The target is a DUF5675 family protein from Algoriphagus, and the sequence used here may cover only one domain of it.

Target sequence: MNRLILNREVKSLIQTQGRFRLMDKHGQCIYECYTLELPWMDNQVGKSCIPPGEYRLAHRRSPKYGDHIHVMEVPGRSYILIHPANFVTQLRGCIAVGEKRMDINGDGVPDVANSRKALERLLPLISNGDKLIVL

Starting binder, an 85-residue minibinder: MSDKEVEKLKKELEKAYKKKDKKKFKKVVQTFYSSYGIPFKDKDFTTRGMAQKLDEVLKQNKNLSEETKKLMQLMYAEGILLFRQ

A model of the two together, with the target as the first chain:
């Protein structure tokens, strides 16, 4: 069973920058990408990233995002997803992934790039029931 | 700005946000930033403008209280939701 580790590296008043590291059952890192989340705002719906802790993952599909990942059983939250997005303004508590950190829209705030490609590479490595560990 | 003044602005901000009262929301934001000598015009209510003004306060003021930083964070988060284009 694989374990997806979210390490939150830079925490500002307007966003949280991090990395996913996917660890296999032998403890080896088999995939890594950047993440983008809202700042911590007391787990408030629509304003906050999710609490540190352990969550189960499941594959999900929707017209908006295609194939993506559901982060299940987050206290006080629903529909927390790992989905394609480039900017924190596109998030309401979900986790965006990307292959690069860069300031795409020139606002002086780092974004994530190649988000759909990063997710497409992550998806086949995740099975339903795999764990997300948010540090 | 004192923690009591910050709390008063926070209450006014949340009231304006719940009512979707853009004019009152802008006034609270402008009142806050004017206390730091930073003008905040109508055209600054964009993702870029709000982030730039927030950064300006942080660069000029290294000893902001946690309550002040929470208000700044809230003004940004709710401003993005209220004025997004």
């Amino acid at each position: 069973m694989n374990r997806l580790i979210l390490n939150r590296e830079v925490k500002s008043l307007i966003q949280t920058q991090g990395r996913f590291r996917l660890m296999d059952k032998h403890g080896q890192c088999i995939y890594e990408c950047y993440t983008l989340e809202l700042p911590w705002m007391d787990n408030q719906v629509g304003k906050s990233c999710i609490p540190p802790g352990e969550y189960r993952l499941a594959h999900r599909r929707s017209p908006k995002y295609g194939d993506h990942i559901h982060v299940m059983e987050v206290p006080g939250r629903s529909y927390i997803l790992i989905h394609p997005a480039n900017f924190v303004t596109q998030l309401r508590g979900c986790i965006a992934v990307g292959e690069k950190r860069m300031d795409i829209n020139g606002d002086g705030v780092p974004d994530v790039a190649n988000s759909r490609k990063a997710l497409e590479r992550l998806l086949p490595l995740i099975s339903n029931g795999d764990k997300l560990i948010v540090l | 700005m004192s923690d009591k003044e910050v709390e008063k602005l926070k209450k006014e901000l949340e009231k304006a946000y719940k009512k979707k009262d853009k004019k009152k929301f802008k006034k609270v934001v402008q009142t806050f930033y004017s206390s730091y000598g930073i003008p905040f015009k109508d055209k600054d209510f964009t993702t870029r403008g709000m982030a730039q003004k927030l950064d300006e306060v942080l660069k000029q003021n290294k000893n902001l209280s946690e309550e002040t930083k929470k208000l700044m964070q809230l003004m940004y988060a709710e401003g993005i939701l209220l004025f997004r284009q």

The site consists mostly of loops. The target presents nonpolar L13, I14, P39 and M41, positively charged K47 and R92, a helical T89, and a loop carrying G106 and D107. The binder meets these chiefly with helices 3 and 4. Every structure and outcome here is a computed estimate, and none has been measured. Each variant is built on the incumbent, the best design so far.

## Variant 1

Versus the incumbent, E14F + R48V is predicted to bind about equally well. Binder E14, in helix 1, only grazes target K47, and phenylalanine finds no lasting partner. In helix 3, valine keeps R48's contact with target D107 but cannot make its hydrogen bond to the target's G106 backbone, suggesting that this bond is dispensable. The incumbent stays.

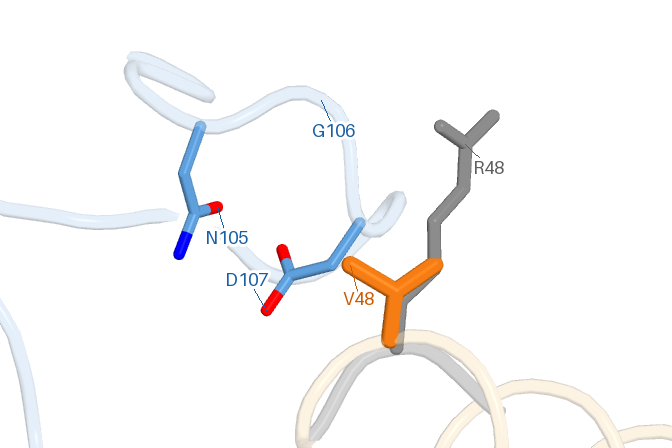
R48V beside target N105, G106 and D107, with the old side chain gray, the new one orange and target residues blue. Each close-up shows one of several predicted models, with close polar atoms joined by dashes; only those that persist from model to model count as bonds in the text.

## Variant 2

Should the binder carry E78F + I80A, its affinity is predicted to fall. In the incumbent's helix 4, E78 forms a salt bridge with target K47 and I80 rests against target T89. The mutations remove a charge and shorten a side chain, but the variant's placement is too uncertain to show which matters. Neither is kept.

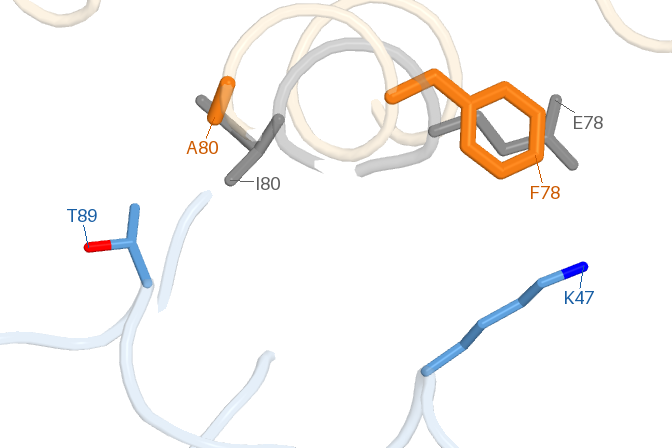
E78F + I80A with target K47 and T89.

## Variant 3

The predicted effect of R48K + Y76F on binding is neutral. Lysine stays against target D107, again without the bond to target G106. On helix 4, phenylalanine touches target I14 just as tyrosine does, so that nonpolar contact seems to need no hydroxyl. The incumbent stands.

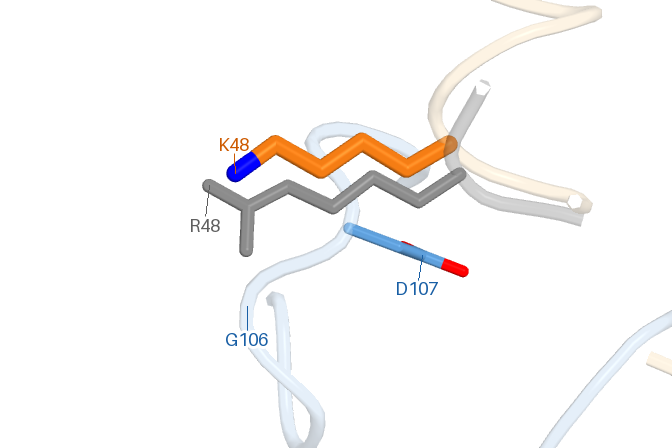
R48K near target G106 and D107.

## Variant 4

Against the incumbent, P39S + Y76F + I80P is predicted to bind worse. Binder P39 lies in a loop with no consistent target contact, while Y76 and I80 meet target I14 and T89. Proline lacks a backbone NH and could distort helix 4, though no reliable complex emerges to support that guess. All three are dropped.

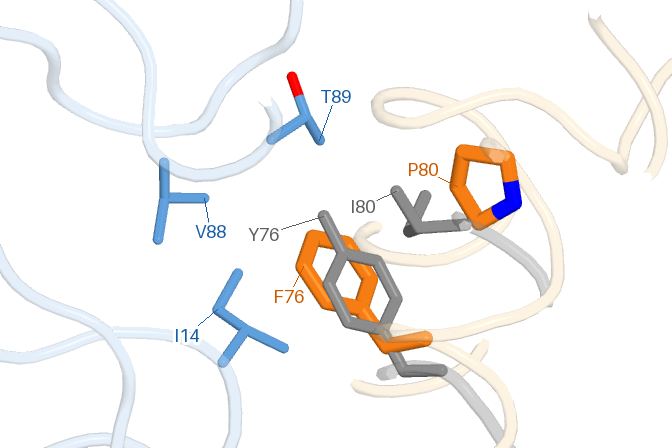
Y76F + I80P with target I14, V88 and T89.

## Variant 5

With E14S + L58V + E78R, affinity is expected to fall. Valine shortens the helix 3 side chain that reaches target L13. Near target K47, one binder glutamate becomes neutral and the other positive, which could cause repulsion. The binding mode is uncertain, so the cause stays open, and the variant is discarded.

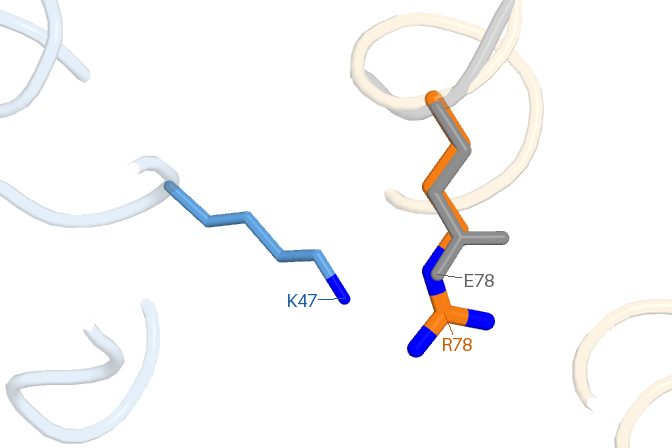
E78R near target K47, with the variant overlaid on the earlier design's pose.

## Variant 6

The computed effect of R48L + L58F on binding is negative. Leucine gives up R48's ability to bond to target G106, a loss tolerated earlier. Phenylalanine puts a rigid ring where L58 meets target L13 and may fit poorly, but the model cannot place this variant with confidence. Neither mutation is retained.

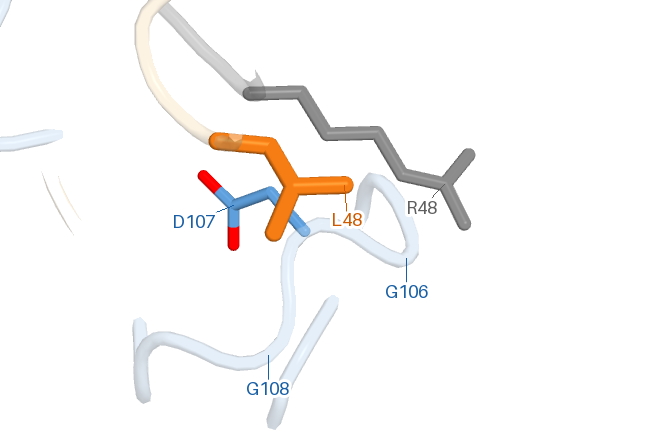
R48L beside target G106, D107 and G108.

## Variant 7

Compared with the incumbent, Y76F + L81R is predicted to bind better. F76 keeps the contact with target I14. Near the end of helix 4, L81 simply leans on target R92, whereas R81 hydrogen-bonds to the backbone of target G46 and L91. Arginine's long reach and donor groups suit backbone carbonyls, plausibly outweighing the like charge of R92 nearby. Binder M72 and L74 also pick up target L13 and K47, respectively. Neither mutation is tested alone, and both enter the new incumbent.

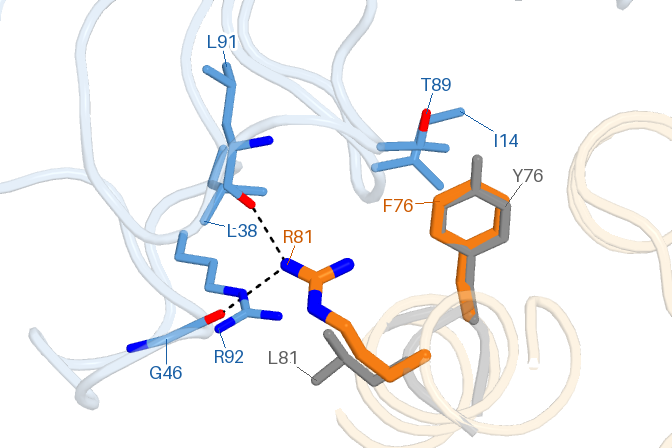
L81R + Y76F among target I14, L38, G46, T89, L91 and R92.

## Variant 8

If the binder carries E14R + Q73L + R81I, its predicted affinity falls sharply. Q73, on helix 4, hydrogen-bonds to the backbone of target L13 while touching L13 and M41. Nonpolar side chains can replace neither that bond nor those of R81, and R14 adds positive charge near target K47. Any of these could contribute, as no dependable pose is found. The incumbent remains.

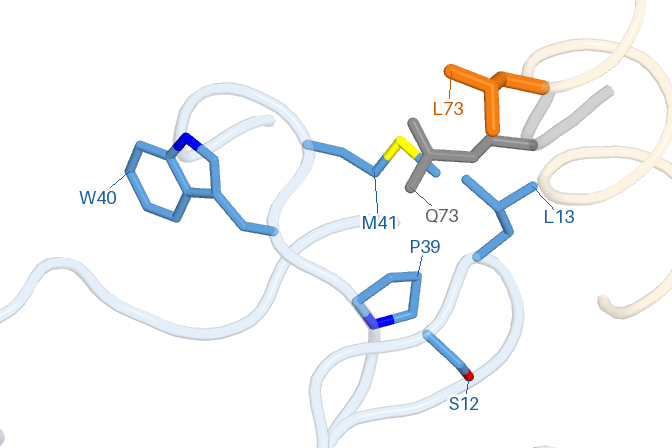
Q73L with target S12, L13, P39, W40 and M41.

## Variant 9

The modelled effect of L58M + L74Y on binding is neutral. Flexible methionine preserves the contact with target L13. Tyrosine extends position 74 from target K47 to M41 and Q44, hydrogen-bonding to Q44, while binder M72 loses target L13. The added contacts bring no net predicted gain, and neither mutation is adopted.

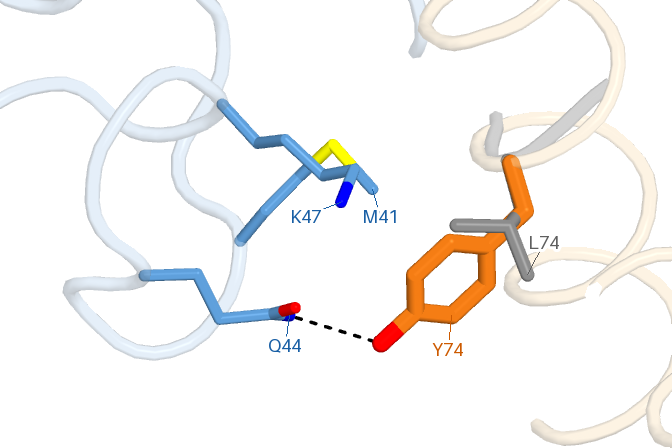
L74Y beside target M41, Q44 and K47.

## Variant 10

Relative to the incumbent, R48K + Q73N is predicted to bind worse. Lysine at 48 was tolerated in variant 3. Asparagine keeps Q73's amide but is one carbon shorter, and so may fall short of the target's L13 backbone. That remains an inference, since the complex is poorly defined. The pair is set aside.

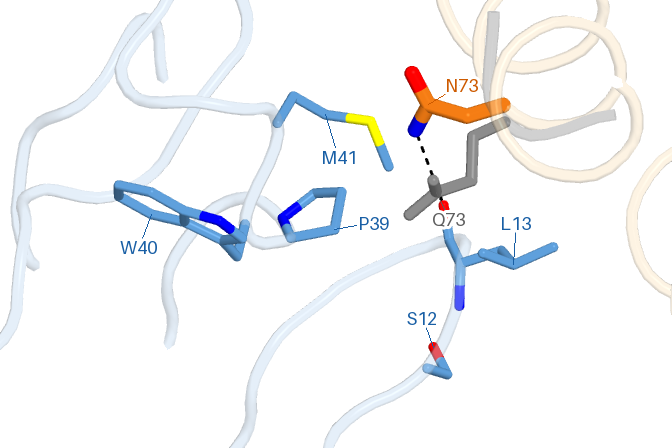
Q73N with target S12, L13, P39, W40 and M41.

## Variant 11

Should the binder carry M72I + L74S, its affinity is expected to drop steeply. These helix 4 positions lie against target L13 and K47, respectively. Serine offers little surface to lysine's hydrocarbon stem, and branched isoleucine is less adaptable than methionine. Either might matter, but there is no trustworthy pose to check. Both are discarded.

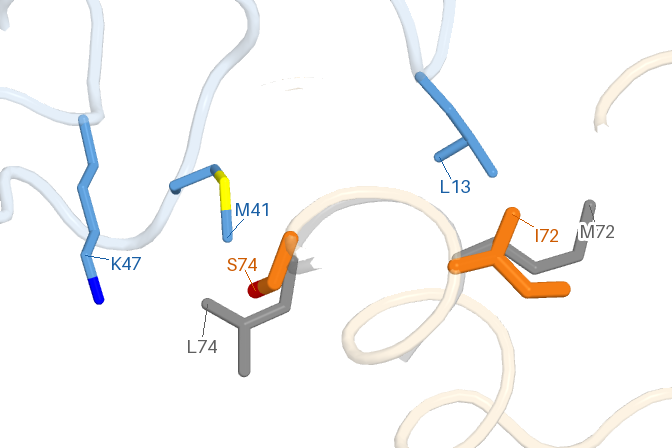
L74S + M72I with target L13, M41 and K47.

## Variant 12

The predicted effect of A51W + Q73I on binding is strongly negative. Binder A51, in helix 3, just brushes target I14 and V109, and tryptophan may be too large there. Isoleucine removes the amide that bonds to the target's L13 backbone. With the docking uncertain, these explanations cannot be separated. The incumbent holds.

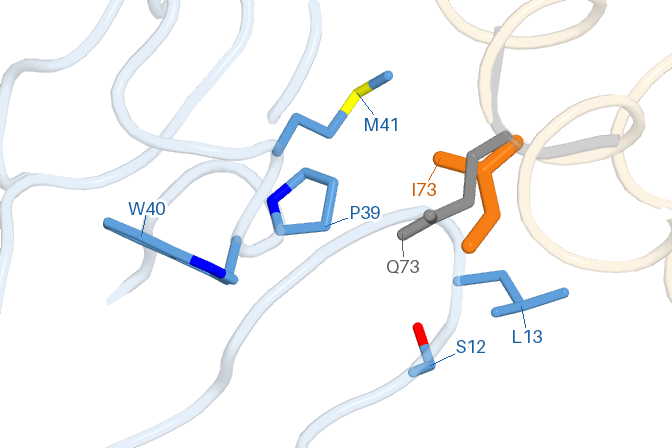
Q73I near target S12, L13, P39, W40 and M41, overlaid on the earlier design's pose.

## Variant 13

Versus the incumbent, L54I + A77L is predicted to bind much better. In helix 3, L54 touches target L13 and I14, while I54 keeps only L13. In helix 4, A77 scarcely reaches target M41, whereas L77 lies against target K47, perhaps filling space along its stem. Binder T47 gains target V109, and binder E78 loses its salt bridge to target K47. These shifts do not fully explain so large a gain. Both mutations are carried forward.

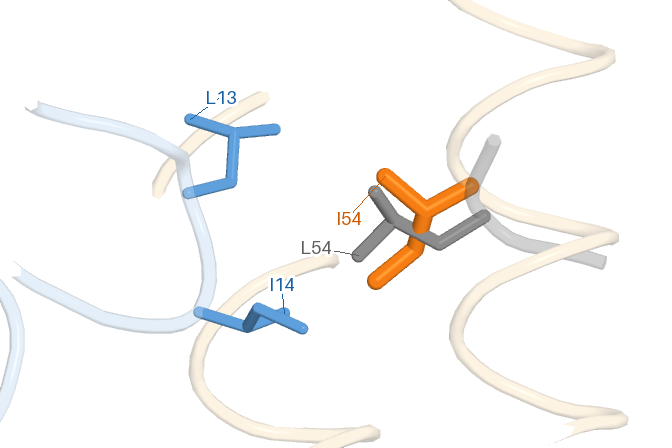
L54I beside target L13 and I14.

## Variant 14

With I80V + R81E, affinity is predicted to fall sharply. Valine still touches target T89. E81 forms a salt bridge with target R92, and binder E78 regains its own with target K47, but the bonds to the target's G46 and L91 backbone disappear. Glutamate cannot donate to carbonyls, and charge pairing apparently does not compensate. The variant is dropped.

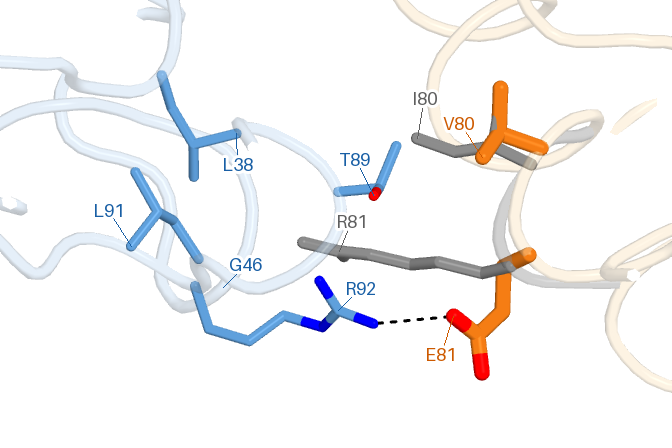
R81E + I80V among target L38, G46, T89, L91 and R92.

## Variant 15

The computed effect of I80R + R81Q on binding is strongly negative. A long, charged side chain replaces the isoleucine against target T89. Glutamine can donate hydrogen bonds, but may lack the reach to link target G46 and L91. No convincing complex is available to test either idea, and the incumbent is unchanged.

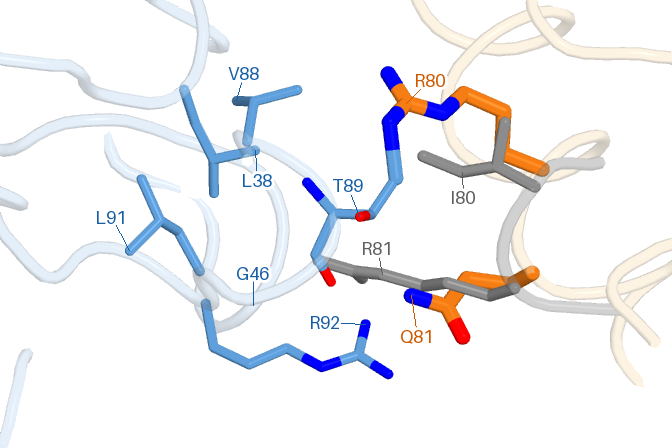
R81Q + I80R with target L38, G46, V88, T89, L91 and R92.

## Variant 16

Against the incumbent, K10I + M75I + I80A is predicted to bind better. Binder positions 10 (helix 1) and 75 (helix 4) have no persistent target contact before or after, and A80 only skims target T89, which I80 rests against. Binder T47 trades contact with target V109 for a hydrogen bond to target D107, and binder I54 loses target L13. The contacts give no clear reason for the gain. All three mutations join the incumbent.

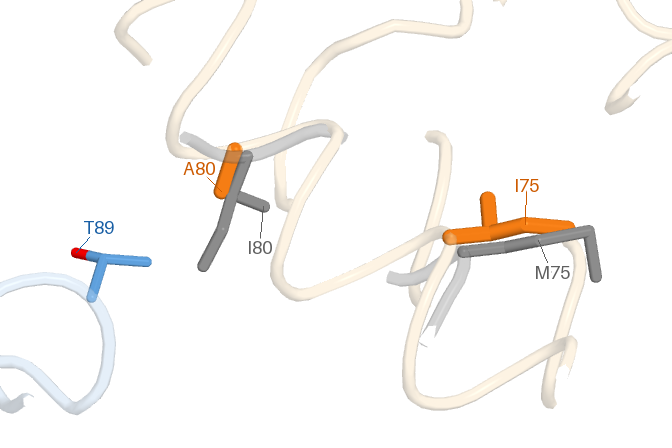
I80A + M75I with target T89.

## Variant 17

If the binder carries K70N + R81M, its expected affinity falls steeply. On helix 4, K70 lightly touches target M41 and Q44, and N70 grazes only M41. M81 stays against target R92 and removes the like-charge pairing, but loses the backbone bonds to target G46 and L91, which is the likelier cost. Neither mutation is kept.

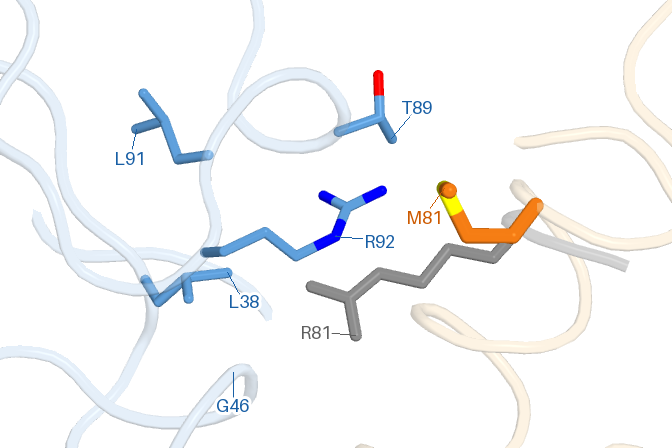
R81M among target L38, G46, T89, L91 and R92.

## The final design

Variant 16 is the best overall, carrying K10I + L54I + M75I + Y76F + A77L + I80A + L81R. It is predicted to bind much better than the start, with a confidently modelled interface.

Final sequence: MSDKEVEKLIKELEKAYKKKDKKKFKKVVQTFYSSYGIPFKDKDFTTRGMAQKIDEVLKQNKNLSEETKKLMQLIFLEGARLFRQ

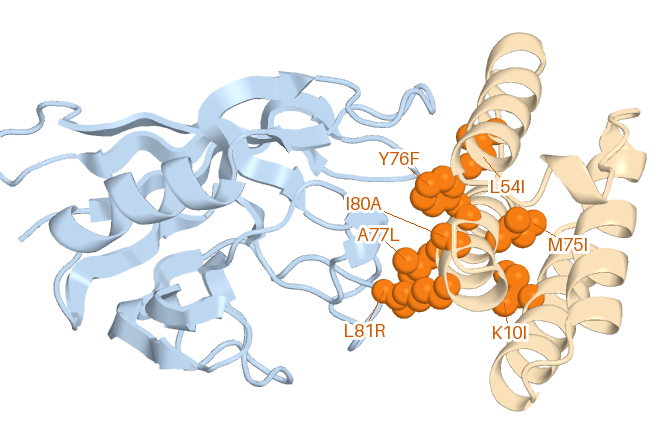
The final complex, with the target pale blue, the binder pale orange and side chains that differ from the start as orange spheres.

The predictions favor a binder that hydrogen-bonds to the backbone of the target's loops. Binder R81 reaches target G46 and L91, and binder Q73 reaches target L13. Every variant replacing either fares worse in the models, though always alongside other mutations.

Around these, the predictions favor nonpolar contacts: binder I54 and F76 against target I14, L58 against target L13, L74 against target M41 and K47, and L77 against target K47. Methionine at 58 and tyrosine at 74 appear acceptable. Binder T47 and R48 meet target D107, with some freedom at 48, and alanine can suffice at 80.

The predictions argue against shortening Q73 or making it nonpolar, and against trading R81's backbone bonds for a salt bridge or a hydrophobic contact. Proline in helix 4, tryptophan at 51, valine or phenylalanine at 58 and serine at 74 also merit caution, although each is seen only in combination.